# Minibinder design against an Arthrobacter DUF2384 protein

The target is a DUF2384 domain-containing protein from an unclassified Arthrobacter, possibly a single domain of it.

Target sequence: MSDGPEVIAQRLLTLLGDDVVAALLDVSTGEPGRWAIGQEVPNEEYLVKLADLDTLAGHLRTAFTPAQARLWLEGHDAHLNDRPIDVYRREGSAAVIEAIRAHEQGAFA

Starting binder sequence: PSPRERAEEELEEIRRRIEEAESLEEALELARELRDFMLENPQLGEDTMISMMVVVAVRIPALDPDAEEEKEELREIYQEYEEEREELERRR

Here is the predicted structure of the unmutated complex.
Amino acid sequence: MSDGPEVIAQRLLTLLGDDVVAALLDVSTGEPGRWAIGQEVPNEEYLVKLADLDTLAGHLRTAFTPAQARLWLEGHDAHLNDRPIDVYRREGSAAVIEAIRAHEQGAFA
Amino acid sequence: PSPRERAEEELEEIRRRIEEAESLEEALELARELRDFMLENPQLGEDTMISMMVVVAVRIPALDPDAEEEKEELREIYQEYEEEREELERRR
Repeated sequence: MSDGPEVIAQRLLTLLGDDVVAALLDVSTGEPGRWAIGQEVPNEEYLVKLADLDTLAGHLRTAFTPAQARLWLEGHDAHLNDRPIDVYRREGSAAVIEAIRAHEQGAFA
Repeated sequence: PSPRERAEEELEEIRRRIEEAESLEEALELARELRDFMLENPQLGEDTMISMMVVVAVRIPALDPDAEEEKEELREIYQEYEEEREELERRR
């Protein structure tokens, strides 16, 4: 992915909204928005975090509508036995992506 | 409803109009309306302005992915808001 942080932030905010993105990244509300409009540039740590979250967002888009994705992240997930937003903050994207794949497989059952 | 609640309701209507904008000119006109509204309602705060500017920033490429002039015009609209907001705060 060669998109800059401004474009990545715009994509994330479109899917999840500022409050969910800020919560996932453990930053203040408003900060992802400032990245998205070019008023602030994230440091290298947050460039990495944005790219990782963008990977997760790609999986969310294939499995859910935006409203469903936000509800799923904030609700309880049986595969994770936890809230996906809390798992993401603790363990990163891999466990959450696995849960999305499990959800997609259950949709064909 | 309180004056803040009325302002927030009007803000949601502006948001909806931006999300439904069918042309770049409409989106930018709404961004200017937003700027004026936010200057008239300073209690809503700069974070709210940034959140609404993102709604416009996302709508522009949805209408035309090559709209570089319109992206720059949007930044100018925000800059005008920021400059006027700072001027008003200096006079408080």

All structures and binding outcomes here are computer predictions, not measurements.

## Trial 1: V54Y

The prediction is that V54Y weakens binding relative to the starting binder, which serves as the working design. The substitution replaces a small, branched side chain on binder helix 3 with a large aromatic one. Neither version can be placed reliably on the target, so contacts cannot explain the loss. The substitution is dropped.

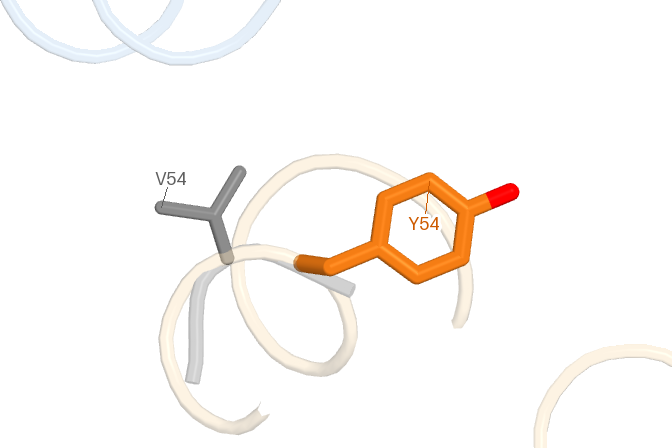
V54Y with the old binder overlaid on the new pose and no target residue near enough to draw; close-ups show old side chains in gray, new ones in orange and target residues in blue. Only one of the repeated predictions is pictured each time, with dashes for its possible hydrogen bonds; a bond that most other predictions lack is treated as absent in the text.

## Trial 2: I50D/V54F

The I50D/V54F variant seems, as modelled, to bind less strongly than the working design. Aspartate puts a negative charge at a hydrophobic position on helix 3, and phenylalanine adds bulk one turn away. The binding geometry stays uncertain, and the two effects cannot be separated here. Neither change is kept.

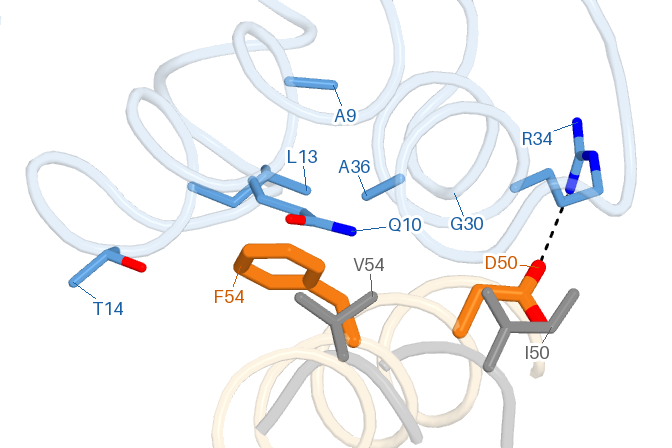
I50D/V54F, with target residues including Q10, L13, G30 and R34.

## Trial 3: R75F

For R75F, predicted affinity is lower than that of the working design. This position on binder helix 4 trades a flexible, positively charged side chain for a ring that cannot form salt bridges. With no dependable complex before or after, the decline cannot be tied to a particular contact. R75 stays.

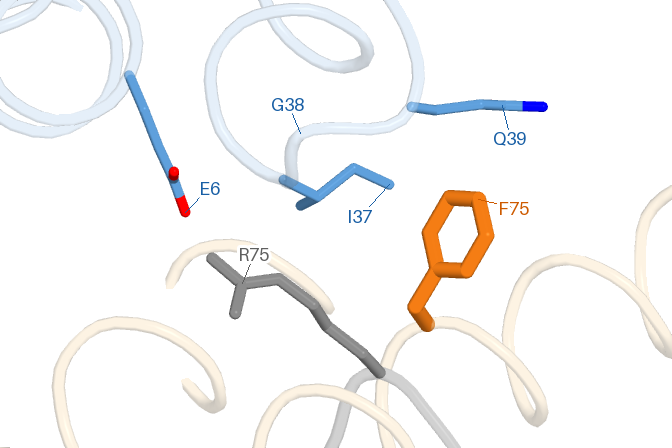
R75F, with target residues E6, I37, G38 and Q39.

## Trial 4: A57N/Y78S

With A57N/Y78S in place, the binder is expected to underperform the working design. Helix 3 gains a polar amide and helix 4 loses an aromatic ring. Both changes make the surface less hydrophobic, but the docking remains unresolved and neither can be singled out as the cause. The pair is discarded.

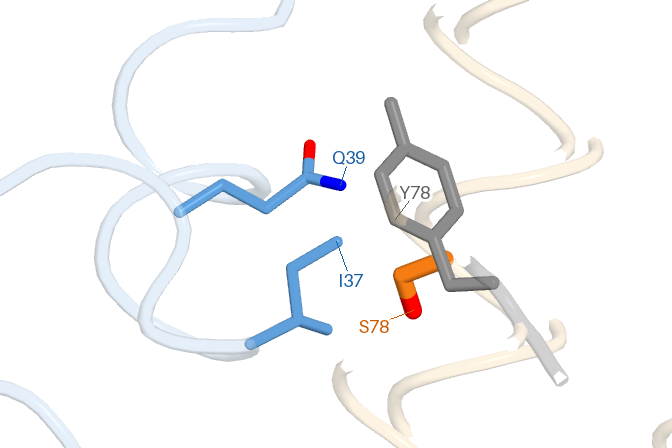
Y78S, with target residues I37 and Q39.

## Trial 5: D47E/A57G

With D47E/A57G, the binder appears in the model to hold the target less tightly. Both positions lie on helix 3: glutamate lengthens an acidic side chain, while glycine removes a methyl group. There are still no trustworthy contacts to interpret, and the working design is unchanged.

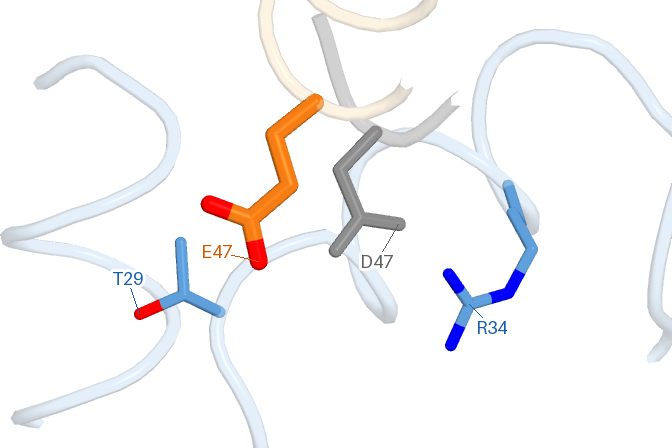
D47E, with target residues T29 and R34.

## Trial 6: A57G

If A57G is introduced alone, binding is predicted to weaken. The previous loss therefore need not come from D47E. Glycine generally stabilizes helices less well than alanine, which may matter within helix 3, although no well-defined complex supports that explanation. A57 is retained.

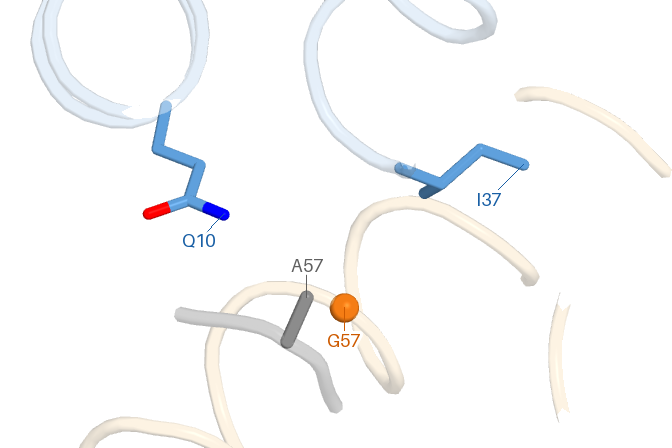
A57G, with target residues Q10 and I37.

## Trial 7: I50R

The expectation is that I50R weakens binding. Arginine replaces a compact hydrophobic group on helix 3 with a long, charged one, and the binder again finds no convincing placement. Both charges have now appeared at position 50 in poorer variants, though only arginine has been tested alone. The substitution is rejected.

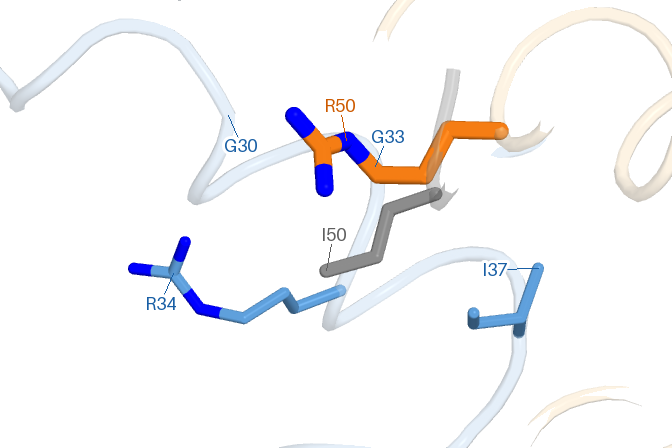
I50R, with target residues G30, G33, R34 and I37.

## Trial 8: V54F

The V54F variant is computed to bind less strongly than the working design. Phenylalanine is thus unfavorable even without I50D. Since tyrosine also does poorly, this helix 3 position may have too little room for a ring, but the uncertain structures cannot show a clash. V54 stays.

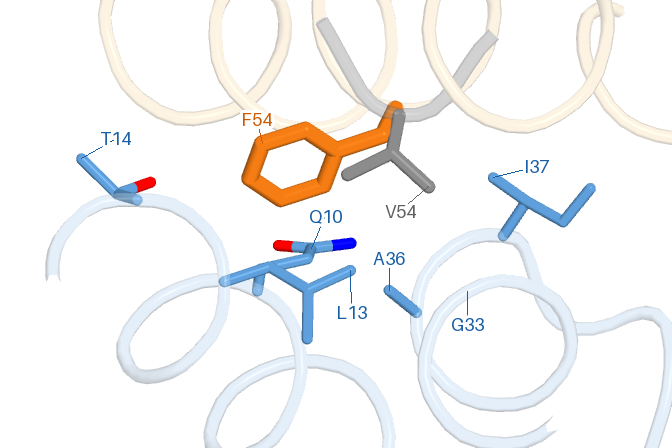
V54F, with target residues including L13, G33 and A36.

## Trial 9: I50L/R85L

For I50L/R85L, predicted affinity is greatly improved over the working design, and the binder now settles into a defined position. L50, on helix 3, rests against the target's loop residue G30 and helical residues G33 and R34. L85, on helix 4, makes no consistent contact with the target.

Glycines have no side chain, so they leave backbone exposed for a hydrophobic group to cover. Leucine branches farther from its own backbone than isoleucine does and may fit this patch better. However, R85L could help indirectly, for instance through the binder's fold, so the gain belongs to the pair. Both substitutions enter the working design.

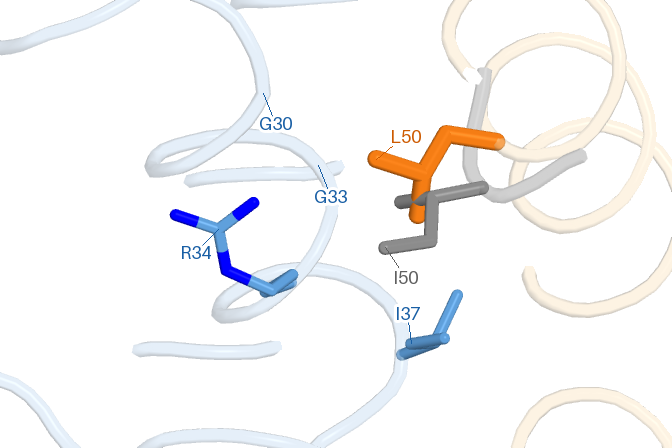
I50L, with target residues G30, G33, R34 and I37.

## Trial 10: L50M

With L50M in place, the binder is predicted to fall short of the working design. Methionine still meets the target's G33 and R34, but it reaches I37 in place of G30. Elsewhere, binder V54 loses contact with target A36, and binder D47 comes close to target D18, bringing two negative charges together.

The longer, unbranched side chain may shift how helix 3 sits, suggesting that shape matters here as well as hydrophobicity. L50 is kept.

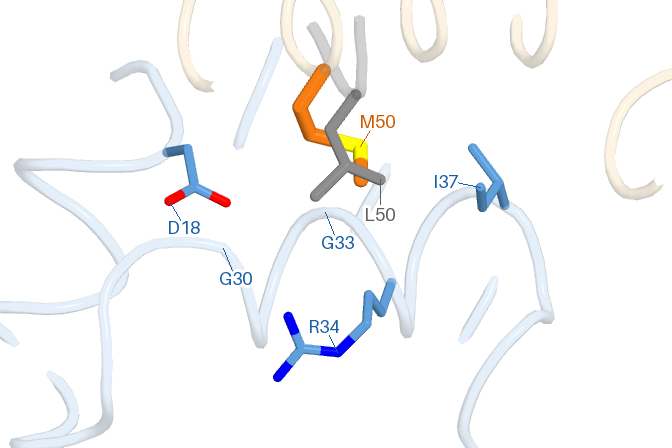
L50M, with target residues D18, G30, G33, R34 and I37.

## Trial 11: R75Y

With R75Y, the modelled binder holds the target far less tightly. In the working design, R75 forms a salt bridge with the target's E6 and lies against I37 and G38. With tyrosine, the complex is no longer well defined.

Arginine offers both a charged tip and a flexible stem that can follow the target's surface. A rigid, neutral ring probably cannot reproduce that combination, which also fits the earlier R75F result. The substitution is dropped.

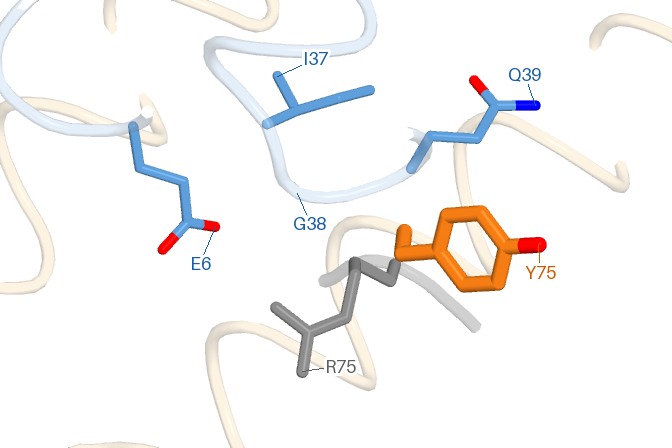
R75Y, with target residues E6, I37, G38 and Q39.

## Trial 12: L50W/A57Q

If L50W/A57Q is introduced, binding is expected to weaken sharply. Before the change, binder L50 covers the target's G30, G33 and R34, while binder A57 just grazes Q10, A36 and I37. Afterward, no reliable arrangement remains.

Both replacements are larger and could hold helix 3 away from the target. Either or both may be responsible, and neither is carried forward.

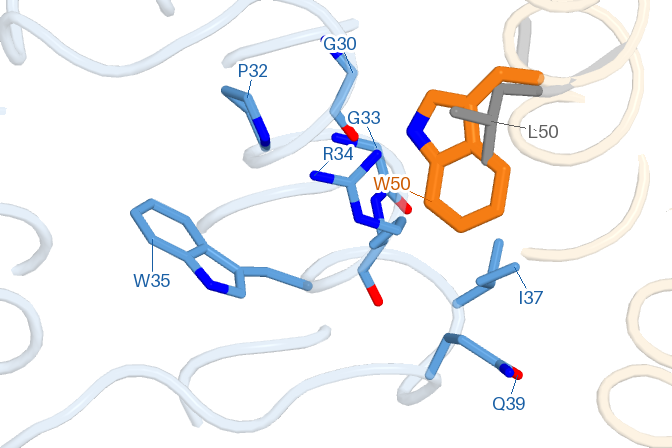
L50W, with the variant overlaid on the earlier design's pose beside target residues including G30, G33, R34 and I37.

## Trial 13: Y78T

The prediction is that Y78T greatly weakens binding. Y78 extends from binder helix 4 to lie against the target's I37 and Q39, and the threonine variant loses its defined placement.

A broad ring can cover a hydrophobic side chain and the adjoining loop together, whereas threonine is probably too short. The earlier variant carrying Y78S is consistent with this, although it also contains A57N. Y78 stays.

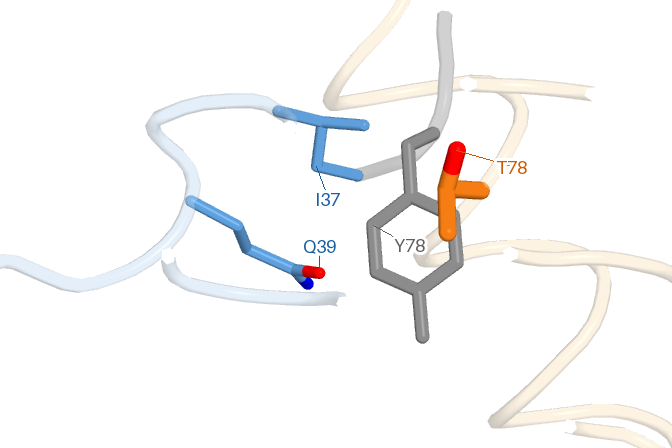
Y78T, with target residues I37 and Q39.

## Trial 14: R75F/E82D

The R75F/E82D variant seems, as modelled, to bind much less strongly than the working design, and its position on the target becomes uncertain. Both changes are on helix 4. R75F removes the arginine that pairs with the target's E6 and touches I37 and G38, while E82D shortens a side chain that only brushes target Q39.

Losing arginine is a plausible cause, given the other results at position 75, but a contribution from E82D cannot be excluded. Both are discarded.

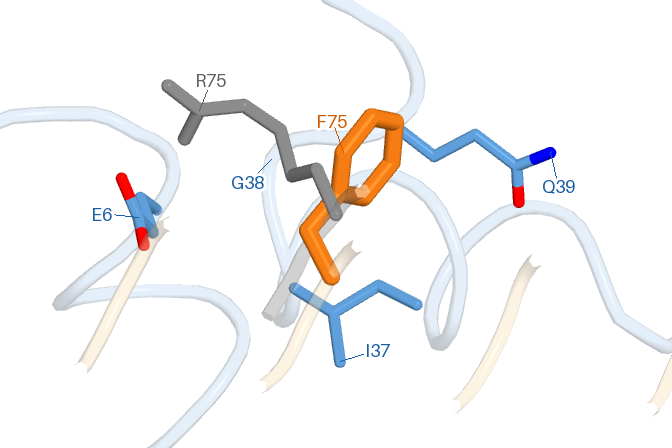
R75F, with target residues E6, I37, G38 and Q39.

## Trial 15: V54S

For V54S, computed affinity falls far below that of the working design. Binder V54 nestles against the target's L13, G33 and A36, a nonpolar patch spanning two helices. The serine variant has no dependable binding geometry.

Serine probably underfills this space and brings a hydroxyl into greasy surroundings. Together with the aromatic variants of the starting binder, this suggests a need for a modestly sized hydrophobic side chain. V54 is retained.

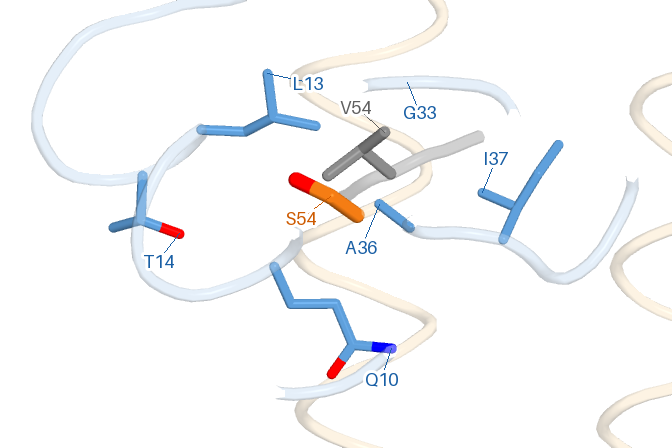
V54S, with target residues including L13, G33 and A36.

## Trial 16: V58N

With V58N in place, the binder is predicted to underperform the working design by a wide margin. V58, one turn along helix 3 from V54, sits against the target's Q10. With asparagine, the binder no longer docks convincingly.

Although glutamine has a polar tip, its side chain also presents nonpolar carbons. Valine may suit that surface better than an amide that needs well-placed hydrogen-bond partners. The substitution is rejected.

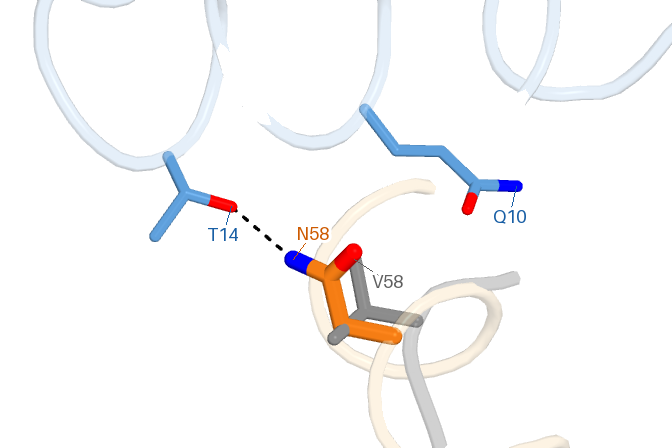
V58N, with target residues Q10 and T14.

## Trial 17: M53A

With M53A, the binder appears in the model to grip the target more tightly. Methionine and alanine at this helix 3 position both make only glancing contact with the target's I37, so the contacts do not explain the gain.

Alanine favors helices, and removing a long, flexible side chain may let neighboring residues settle more easily around I37. M53A joins the working design.

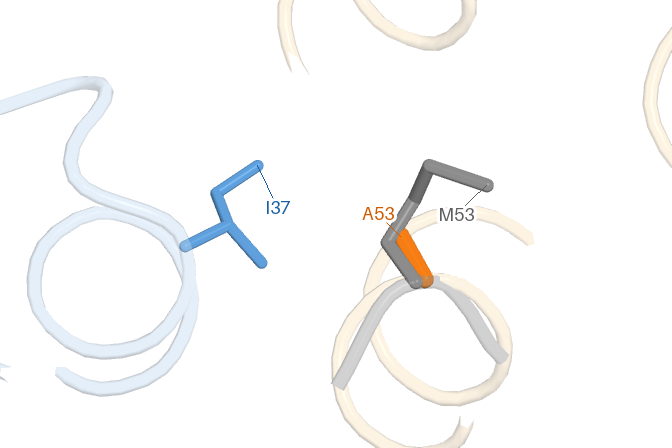
M53A, with target residue I37.

## Trial 18: P61N

If P61N is introduced, binding is predicted to improve greatly. P61, on binder helix 3, just reaches the target's Q10, and asparagine lightly touches both V7 and Q10. Meanwhile, binder L50 and A57 lose contacts with target I37.

These small changes hardly account for so large a gain. Proline restricts the backbone and lacks an amide hydrogen, so replacing it may allow helix 3 to adopt a more suitable shape. P61N is carried forward.

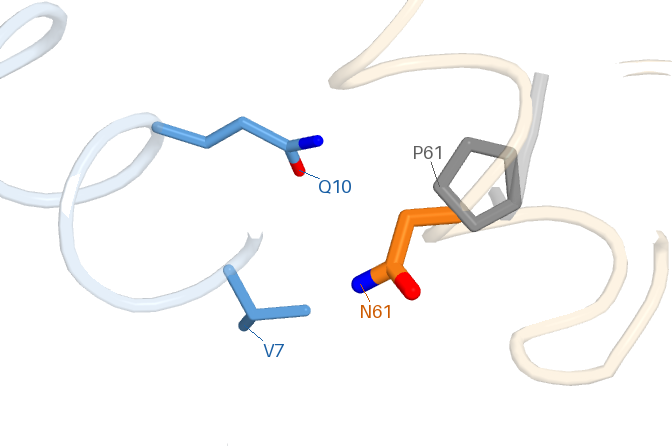
P61N, with target residues V7 and Q10.

## Trial 19: L50F

The expectation is that L50F severely weakens binding. Leucine lies against the target's G30, G33 and R34, whereas phenylalanine leaves the complex unresolved.

A rigid ring may be too bulky where the binder approaches the target's backbone so closely. That reading also fits the tryptophan-containing variant and the smaller loss with flexible methionine. L50 stays.

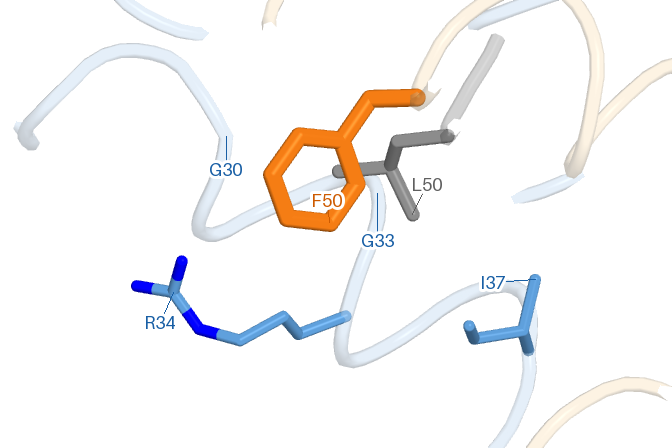
L50F, with target residues G30, G33, R34 and I37.

## The resulting design

The best design overall carries I50L/M53A/P61N/R85L. It has a confidently modelled interface and is predicted to bind far better than the starting binder.

Final binder sequence: PSPRERAEEELEEIRRRIEEAESLEEALELARELRDFMLENPQLGEDTMLSMAVVVAVRINALDPDAEEEKEELREIYQEYEEELEELERRR

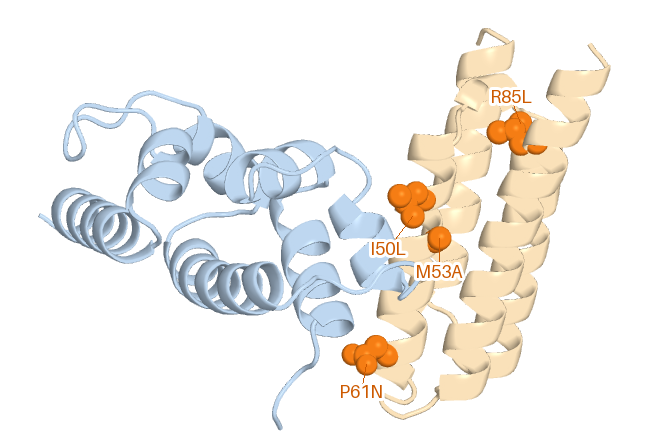
The whole final complex, with the target in pale blue, the binder in pale orange and side chains that differ from the start as orange spheres.

## What this target wants from a binder

The predictions favor compact nonpolar side chains along binder helix 3. L50 covers the target's G30, G33 and R34, and V54 fits against L13, G33 and A36. In the final complex, A53 rests on target I37 and V58 on target Q10. Asparagine is preferred to proline at binder position 61, possibly for backbone reasons. L85 makes no lasting target contact, and its own contribution is unknown.

On helix 4, the predictions favor longer side chains that reach the target's I37 and the loop after it. R75 lies against I37 and G38 and hydrogen-bonds to the backbone of I37, although its earlier salt bridge with E6 is not among the final contacts. Y78 spreads its ring over I37 and Q39. Binder Q79, which is never varied, touches target Q39 and hydrogen-bonds to it.

The predictions argue against aromatic rings at binder positions 50, 54 and 75, arginine or methionine at 50, and glycine at 57. They also disfavor small polar replacements for V54, V58 and Y78, each of which brings a large loss in predicted binding.